# Designing a minibinder for a Lysobacter CdiI immunity protein

How can a small helical protein grip a surface where acidic side chains lie among histidines, aromatic rings and small nonpolar groups? Charges need partners to offset the water they lose, while nonpolar patches need side chains of matching shape. This site, on a CdiI immunity protein domain-containing protein from an unclassified Lysobacter, poses both problems. All structures and outcomes here come from computation, and none is an experimental measurement.

Target sequence: MNDIKYPHMRRELIDDLWALFEPTRAADKFALRSTALEHLIHFLYDDTSLGSDADAAIGWFLRSHAEAEAITVLVKSFDRFFSLYGLEPDSEGYFEPPEWLEVEGNGLLALSLLRDGASKGNGS

Starting binder sequence: MSEEDLSPEEKWIRKKVKRLKKFLKKIKKIMKKDEDVPISKLEISLTDLERFVRFFKELDLPLAEEAEKVLIEFREYVKKKREEEEEEEEQ

Modelled complex:
């Protein structure tokens, strides 16, 4: 029934996406988002192959090509964003450009797909 | 030689351990030098350290005990710095 090999890595991906893209009431929103971005960057580009080949994670911690495509789309929007603005946020303005809004939309879509696949409905 | 033998999970964990080691050194240096680091930056570092400790303890990873010890010390350090700023504002 559960066909993924590495559920802790799936949990990490979900937590990193959630920390960056879900609304927060933190007093220092910039600092929280900057820290969350650093964690997600490490997971996507340093710790896994998601930044170059999300399909390779199907069966490991992604459950479907739909999830892998969502991550691929997110990564492409990050790559474009980073090429324009760099990897290190320097002010709240870093998170305001339309290219960031694209990243945010892609991130929320990916998070939604991963949470649906994480529901106990896989206990079928 | 066995990086080729490591699972994706093992590779991921090794990198997180390496990052925590660097982070712990940074936190210890902050407390030891006691320079005038802004409270907002201390609060962010504290939040980040709490996340590391929770993760490492849940997965029973190397450094979990050391990181928790540093977290306890850093909480007291940040509490002290917060109280110092409150006292200055009341004057």
């Amino acid at each position: 029934m559960n066909d993924i090999k590495y559920p802790h890595m799936r949990r990490e991906l979900i937590d990193d996406l959630w920390a960056l893209f879900e609304p927060t009431r933190a007093a220092d929103k910039f600092a929280l988002r900057s820290t969350a971005l650093e964690h997600l960057i490490h997971f996507l580009y340093d710790d896994t192959s998601l930044g170059s080949d999300a399909d390779a994670a199907i069966g490991w911690f992604l459950r479907s090509h739909a999830e892998a495509e969502a991550i691929t789309v997110l990564v492409k929007s990050f790559d474009r964003f980073f090429s324009l603005y760099g990897l290190e946020p320097d002010s709240e303005g870093y998170f305001e450009p339309p290219e960031w809004l694209e990243v945010e939309g892609n991130g929320l879509l990916a998070l939604s797909l991963l949470r649906d696949g994480a529901s106990k409905g896989n206990g079928s | 030689m066995s990086e080729e033998d490591l699972s994706p999970e093992e590779k991921w964990i090794r990198k997180k351990v390496k990052r925590l080691k660097k982070f712990l050194k940074k936190i210890k240096k902050i407390m030891k030098k006691d320079e005038d680091v802004p409270i907002s930056k201390l609060e962010i570092s504290l939040t980040d350290l709490e996340r590391f400790v929770r993760f490492f303890k849940e997965l029973d990873l190397p450094l979990a005990e050391e990181a928790e010890k540093v977290l306890i010390e850093f909480r007291e350090y940040v509490k002290k710095k917060r109280e110092e700023e409150e006292e200055e504002e009341e004057q």

The 91-residue binder meets the target mainly through its first two helices. Each step makes replacements in the working design, the best binder so far, and is judged against it.

## Basic side chains on helices 1 and 2

What does exchanging lysine and arginine in K15R+R51K do? Binder K15 hydrogen-bonds to the backbone of target D46 and lies against D46 and D47, while binder R51 forms a salt bridge with target D16 and touches H39.

The pair is predicted to strengthen binding and enters the working design. R15 keeps the lysine's contacts, K51 has no lasting partner, and binder F52 slips off target H39. Arginine's broad charged group may suit the acidic patch, but the contacts do not explain the gain, and neither replacement can be credited alone.

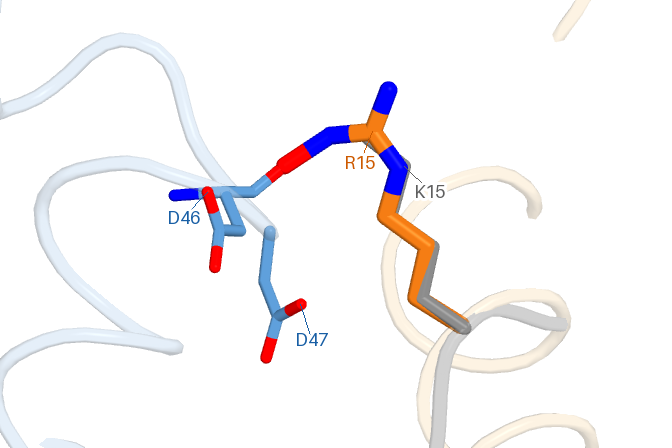
K15R beside target D46 and D47, with the old side chain gray, the new one orange and target residues blue. The close-ups each come from a single predicted structure, whose polar contacts are dashed; the discussion ignores those that don't recur across predictions.

How does K16R fare, given that binder K16 forms a salt bridge with target E12?

It is a far poorer predicted binder and is dropped. No reliable bound structure emerges. Arginine keeps the positive charge and could in principle make the same bridge, so the cause is unclear.

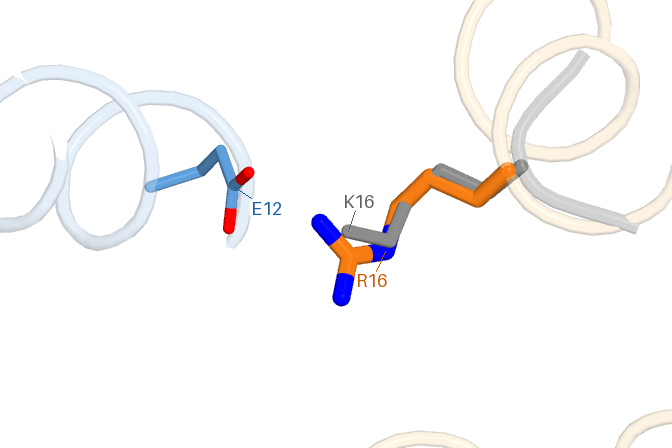
K16R near target E12, with the variant laid onto the earlier design's pose.

## Around target A31 and W60

What follows from S40D+K41F+I44A? Binder S40 hydrogen-bonds to target D28, binder K41 has no regular partner, and binder I44 rests on target A31, L32 and T35.

This variant comes out ahead in the prediction and becomes the working design. D40 forms a salt bridge with target K29, F41 covers target F30 and A31, and A44 keeps A31 and L32. Burying an aromatic ring against a nonpolar patch plausibly helps, although the three effects cannot be separated.

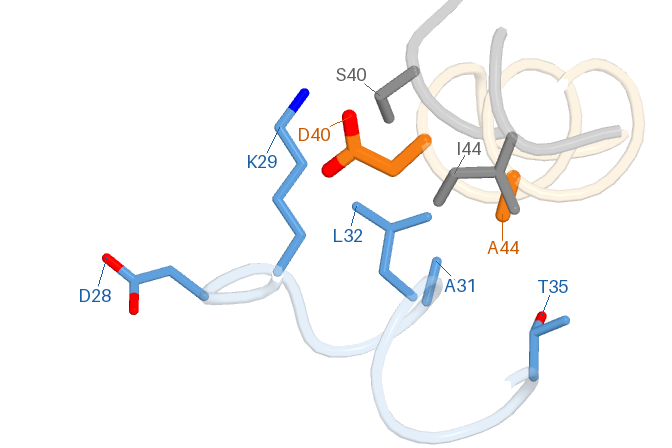
I44A and S40D with target D28, K29, A31, L32 and T35.

What about P8S+R15L+R82I? Binder P8 sits against target Y6 and W60, binder R15 engages the target's D46 backbone and D47, and binder R82, on helix 3, lies near the like charge of target K29.

The combination is expected to reduce affinity sharply and is discarded. The complex cannot be modelled with confidence. Losing proline's fit against aromatic rings, or placing leucine beside acids, may outweigh any relief of charge repulsion.

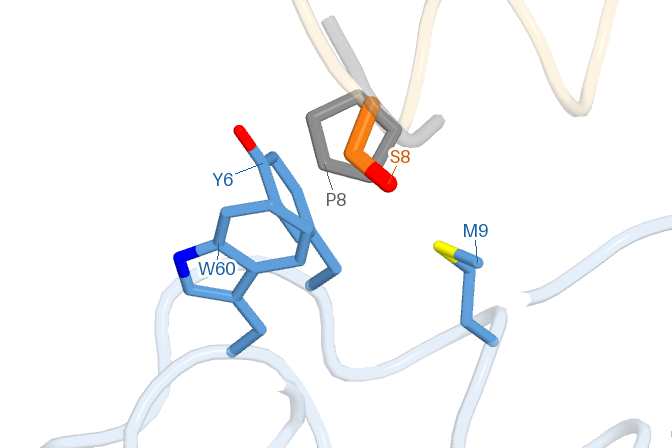
P8S with target Y6, M9 and W60.

Does A44V matter, where binder A44 touches target A31 and L32?

Predicted binding is about the same, so alanine stays. Valine also reaches target T35, suggesting that there is room for a little more bulk but little reward for it.

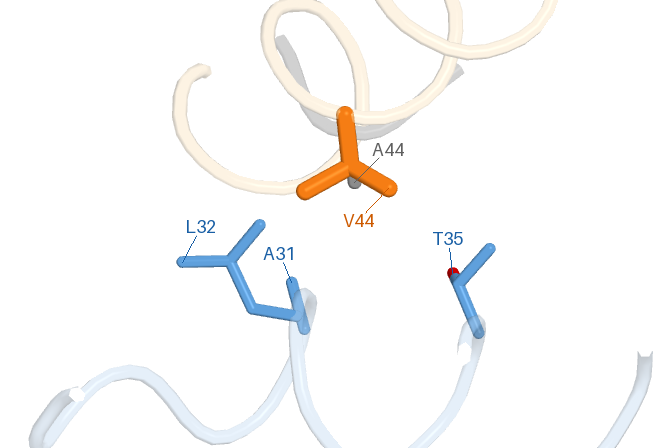
A44V with target A31, L32 and T35.

How does the design respond to P8N+F41W? Binder P8 contacts target Y6 and W60, and binder F41 contacts target F30 and A31.

It underperforms badly in silico and is set aside. N8 keeps W60 but loses Y6, while W41 retains the old contacts and adds target S34. Polar asparagine may be a poor substitute for proline's ring, or tryptophan may fit awkwardly despite its reach.

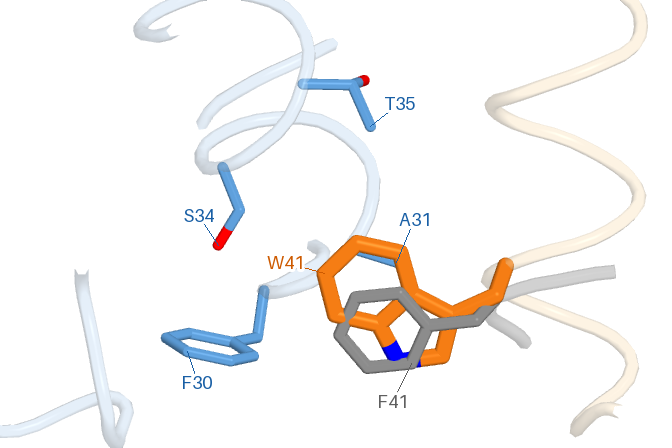
F41W with target F30, A31, S34 and T35.

## Around target H39 and R11

What is the effect of K16E+D48H+L59H? Binder K16 pairs with target E12, binder D48 hydrogen-bonds to target H39, and binder L59 leans on target H8.

The set is predicted to weaken binding greatly and is not kept. The model finds no dependable placement for the binder. E16 would face another negative charge, a likely penalty, though the two histidines could also contribute.

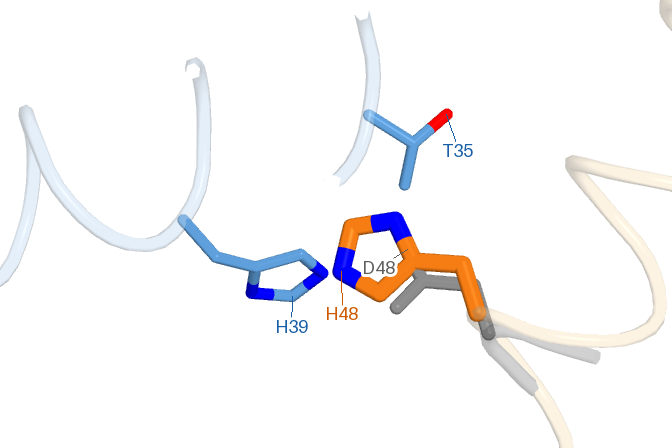
D48H near target T35 and H39, with the variant laid onto the earlier design's pose.

What happens with F52Q, now that binder F52 again lies against target H39?

The replacement is expected to enhance affinity and joins the working design. Q52 only grazes H39, so added contact does not account for the gain. Glutamine may simply suit a partly exposed, polar edge better than a bulky hydrophobic ring does.

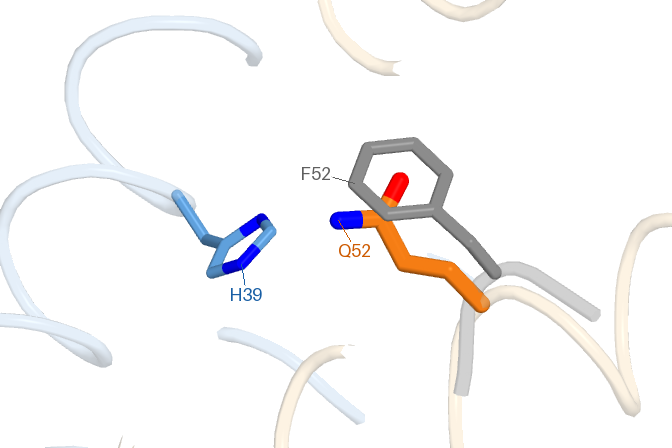
F52Q beside target H39.

Where does E58S leave the design, given the salt bridge from binder E58 to target R11?

The prediction is essentially level, and E58 remains. Serine makes no persistent contact with the target. The bridge therefore seems to contribute little, perhaps because water competes well for both charges.

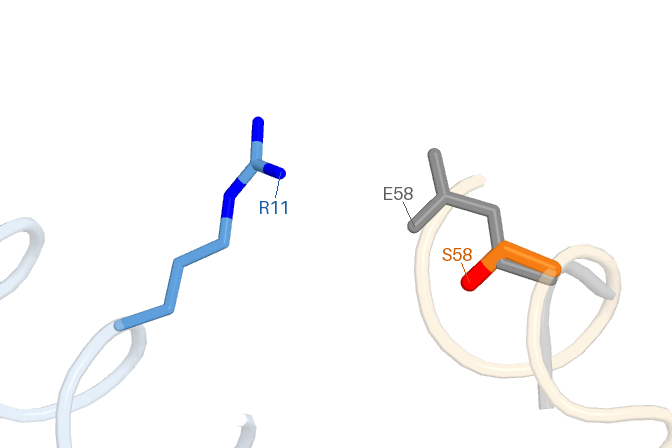
E58S near target R11.

And D48Y+E58A? Binder D48 touches target T35 and hydrogen-bonds to H39, while binder E58 pairs with target R11.

This variant comes out behind in the prediction and is left out. Y48 still touches H39 but loses the hydrogen bond and T35, and A58 has no partner. Since serine is tolerated at position 58, the loss of the compact acceptor at 48 is the likelier cause.

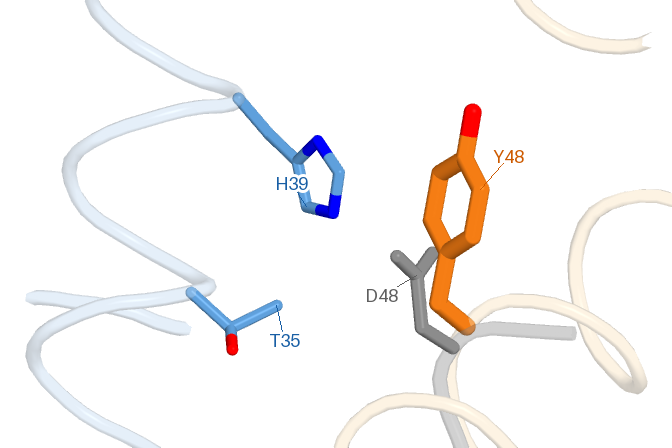
D48Y with target T35 and H39.

## Helix 1 and the flanking positions of helix 2

What comes of P8W+R19H+D48H? Binder P8 nestles against target Y6, M9 and W60. Binder R19 lies on target H42 and forms a salt bridge with D47, and binder D48 engages target T35 and H39.

The result is a much poorer predicted binder and is rejected. No trustworthy complex is obtained. Tryptophan may crowd proline's niche, and the histidines remove charges from two polar contacts, so the responsibility cannot be assigned.

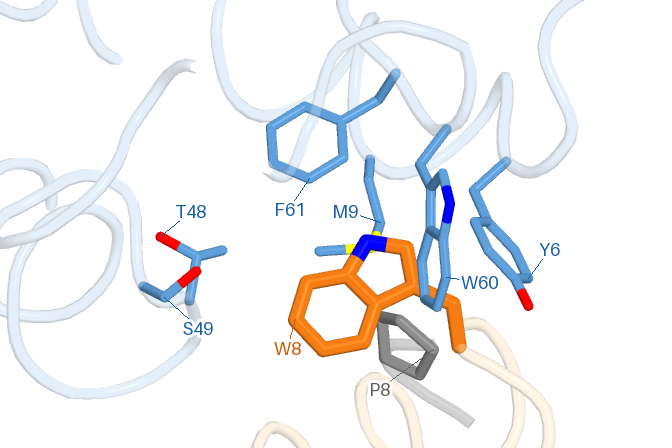
P8W with target Y6, M9, T48, S49, W60 and F61.

How does E9G+Q52R compare? Binder E9 rests on target Y6, and binder Q52 brushes target H39.

It falls far behind in the prediction and is not adopted. The binder shifts, with G9 only skimming target Y6 and W60, and R52 skimming H39. Binder P8 loses target Y6 and M9, binder W12 trades target H8 for T48 and A57, and binder S7 reaches target W60. Glycine may loosen the start of helix 1, although arginine's part is unresolved.

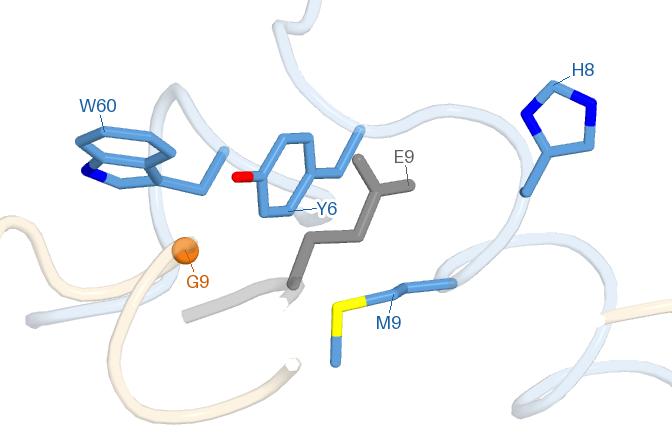
E9G with target Y6, H8, M9 and W60.

What does R15H change, when binder R15 hydrogen-bonds to the target's D46 backbone and touches D47?

Expected affinity hardly moves, and arginine is retained. H15 keeps the D47 contact without the hydrogen bond, which suggests that this bond is dispensable.

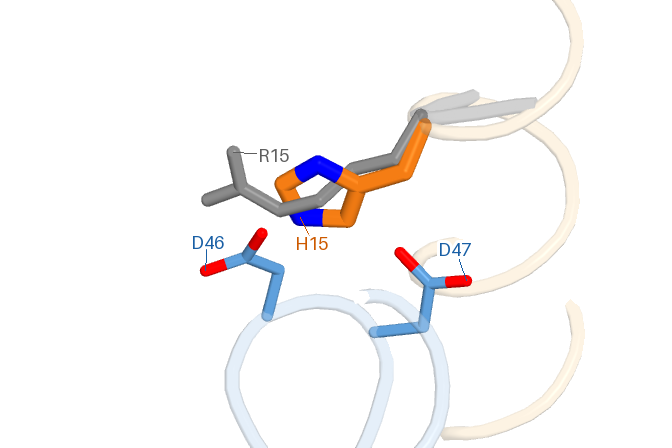
R15H with target D46 and D47.

What about R19H+F41Y? Binder R19 contacts target H42 and pairs with D47, while binder F41 covers target F30 and A31.

The pair is predicted to weaken binding substantially and is abandoned. H19 keeps H42 but exchanges the salt bridge for a hydrogen bond, and Y41 loses F30. Either the missing charge pair or the reduced aromatic contact could be responsible.

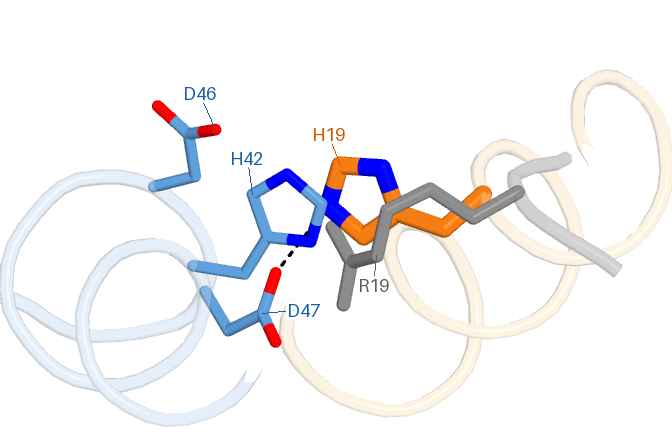
R19H with target H42, D46 and D47.

Does D40E make a difference, with binder D40 now only just reaching target A31?

The two perform alike in silico, so D40 stays. E40 makes the same glancing contact, as might be expected of an acid at the rim of the interface.

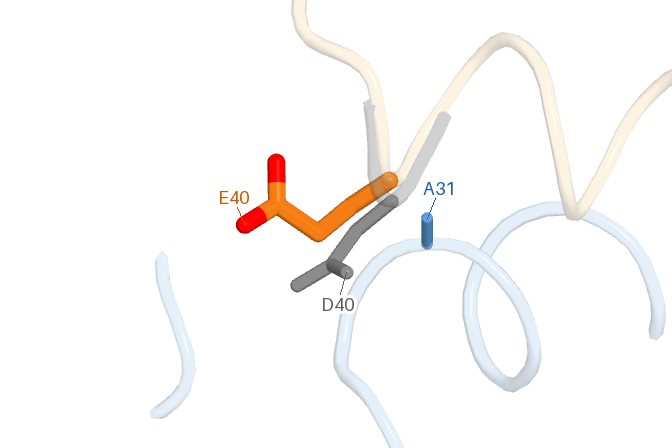
D40E near target A31.

How does K16R+K51M turn out? Binder K16 forms a salt bridge with target E12, and binder K51 has no consistent partner.

Predicted binding is roughly unchanged, and both lysines remain. R16 keeps the bridge, while M51 stays unengaged. Arginine can therefore serve at position 16, and its earlier result may reflect the different surrounding sequence or uncertainty in the prediction.

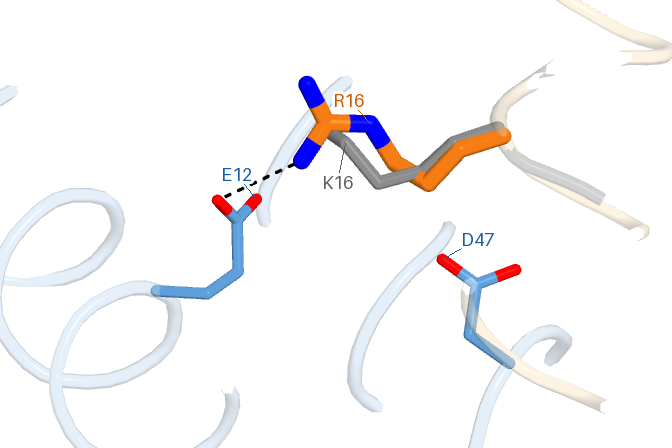
K16R with target E12 and D47.

## The whole interface

The best design carries K15R+S40D+K41F+I44A+R51K+F52Q. It far outperforms the starting binder in silico, and its interface is modelled with confidence.

Final binder sequence: MSEEDLSPEEKWIRRKVKRLKKFLKKIKKIMKKDEDVPIDFLEASLTDLEKQVRFFKELDLPLAEEAEKVLIEFREYVKKKREEEEEEEEQ

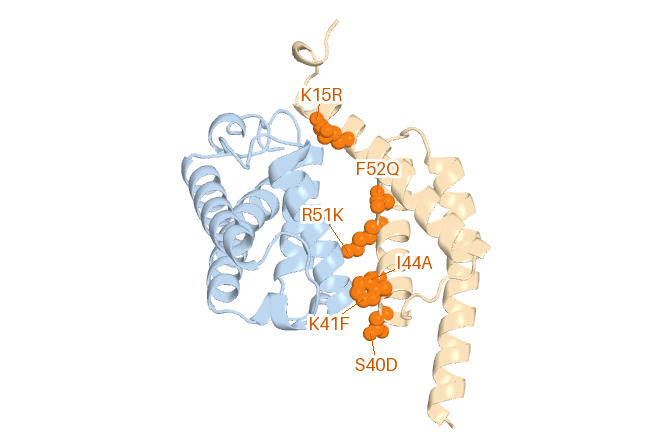
The final complex, with the target pale blue, the binder pale orange and side chains that differ from the start shown as orange spheres.

On binder helix 1, the predictions favor compact P8 against target Y6, M9 and W60, with E9 also resting on Y6. Binder W12, never replaced, spans target H8, M9, E12, F43 and D47. Positive side chains at binder positions 16 and 19 complement target E12 and D47, while position 15 accepts arginine or histidine.

On binder helix 2, they favor phenylalanine at 41 over target F30 and A31, a small nonpolar residue at 44, aspartate at 48 to hydrogen-bond with target H39, and glutamine over phenylalanine at 52. Binder L59 lies against target H8. Positions 40, 51 and 58 appear tolerant.

The predictions argue against replacing binder P8 or D48, putting glycine at 9 or an acid at 16, removing the charge at 19, and enlarging F41. Each of these warnings comes from combined replacements, so none is established for a single position.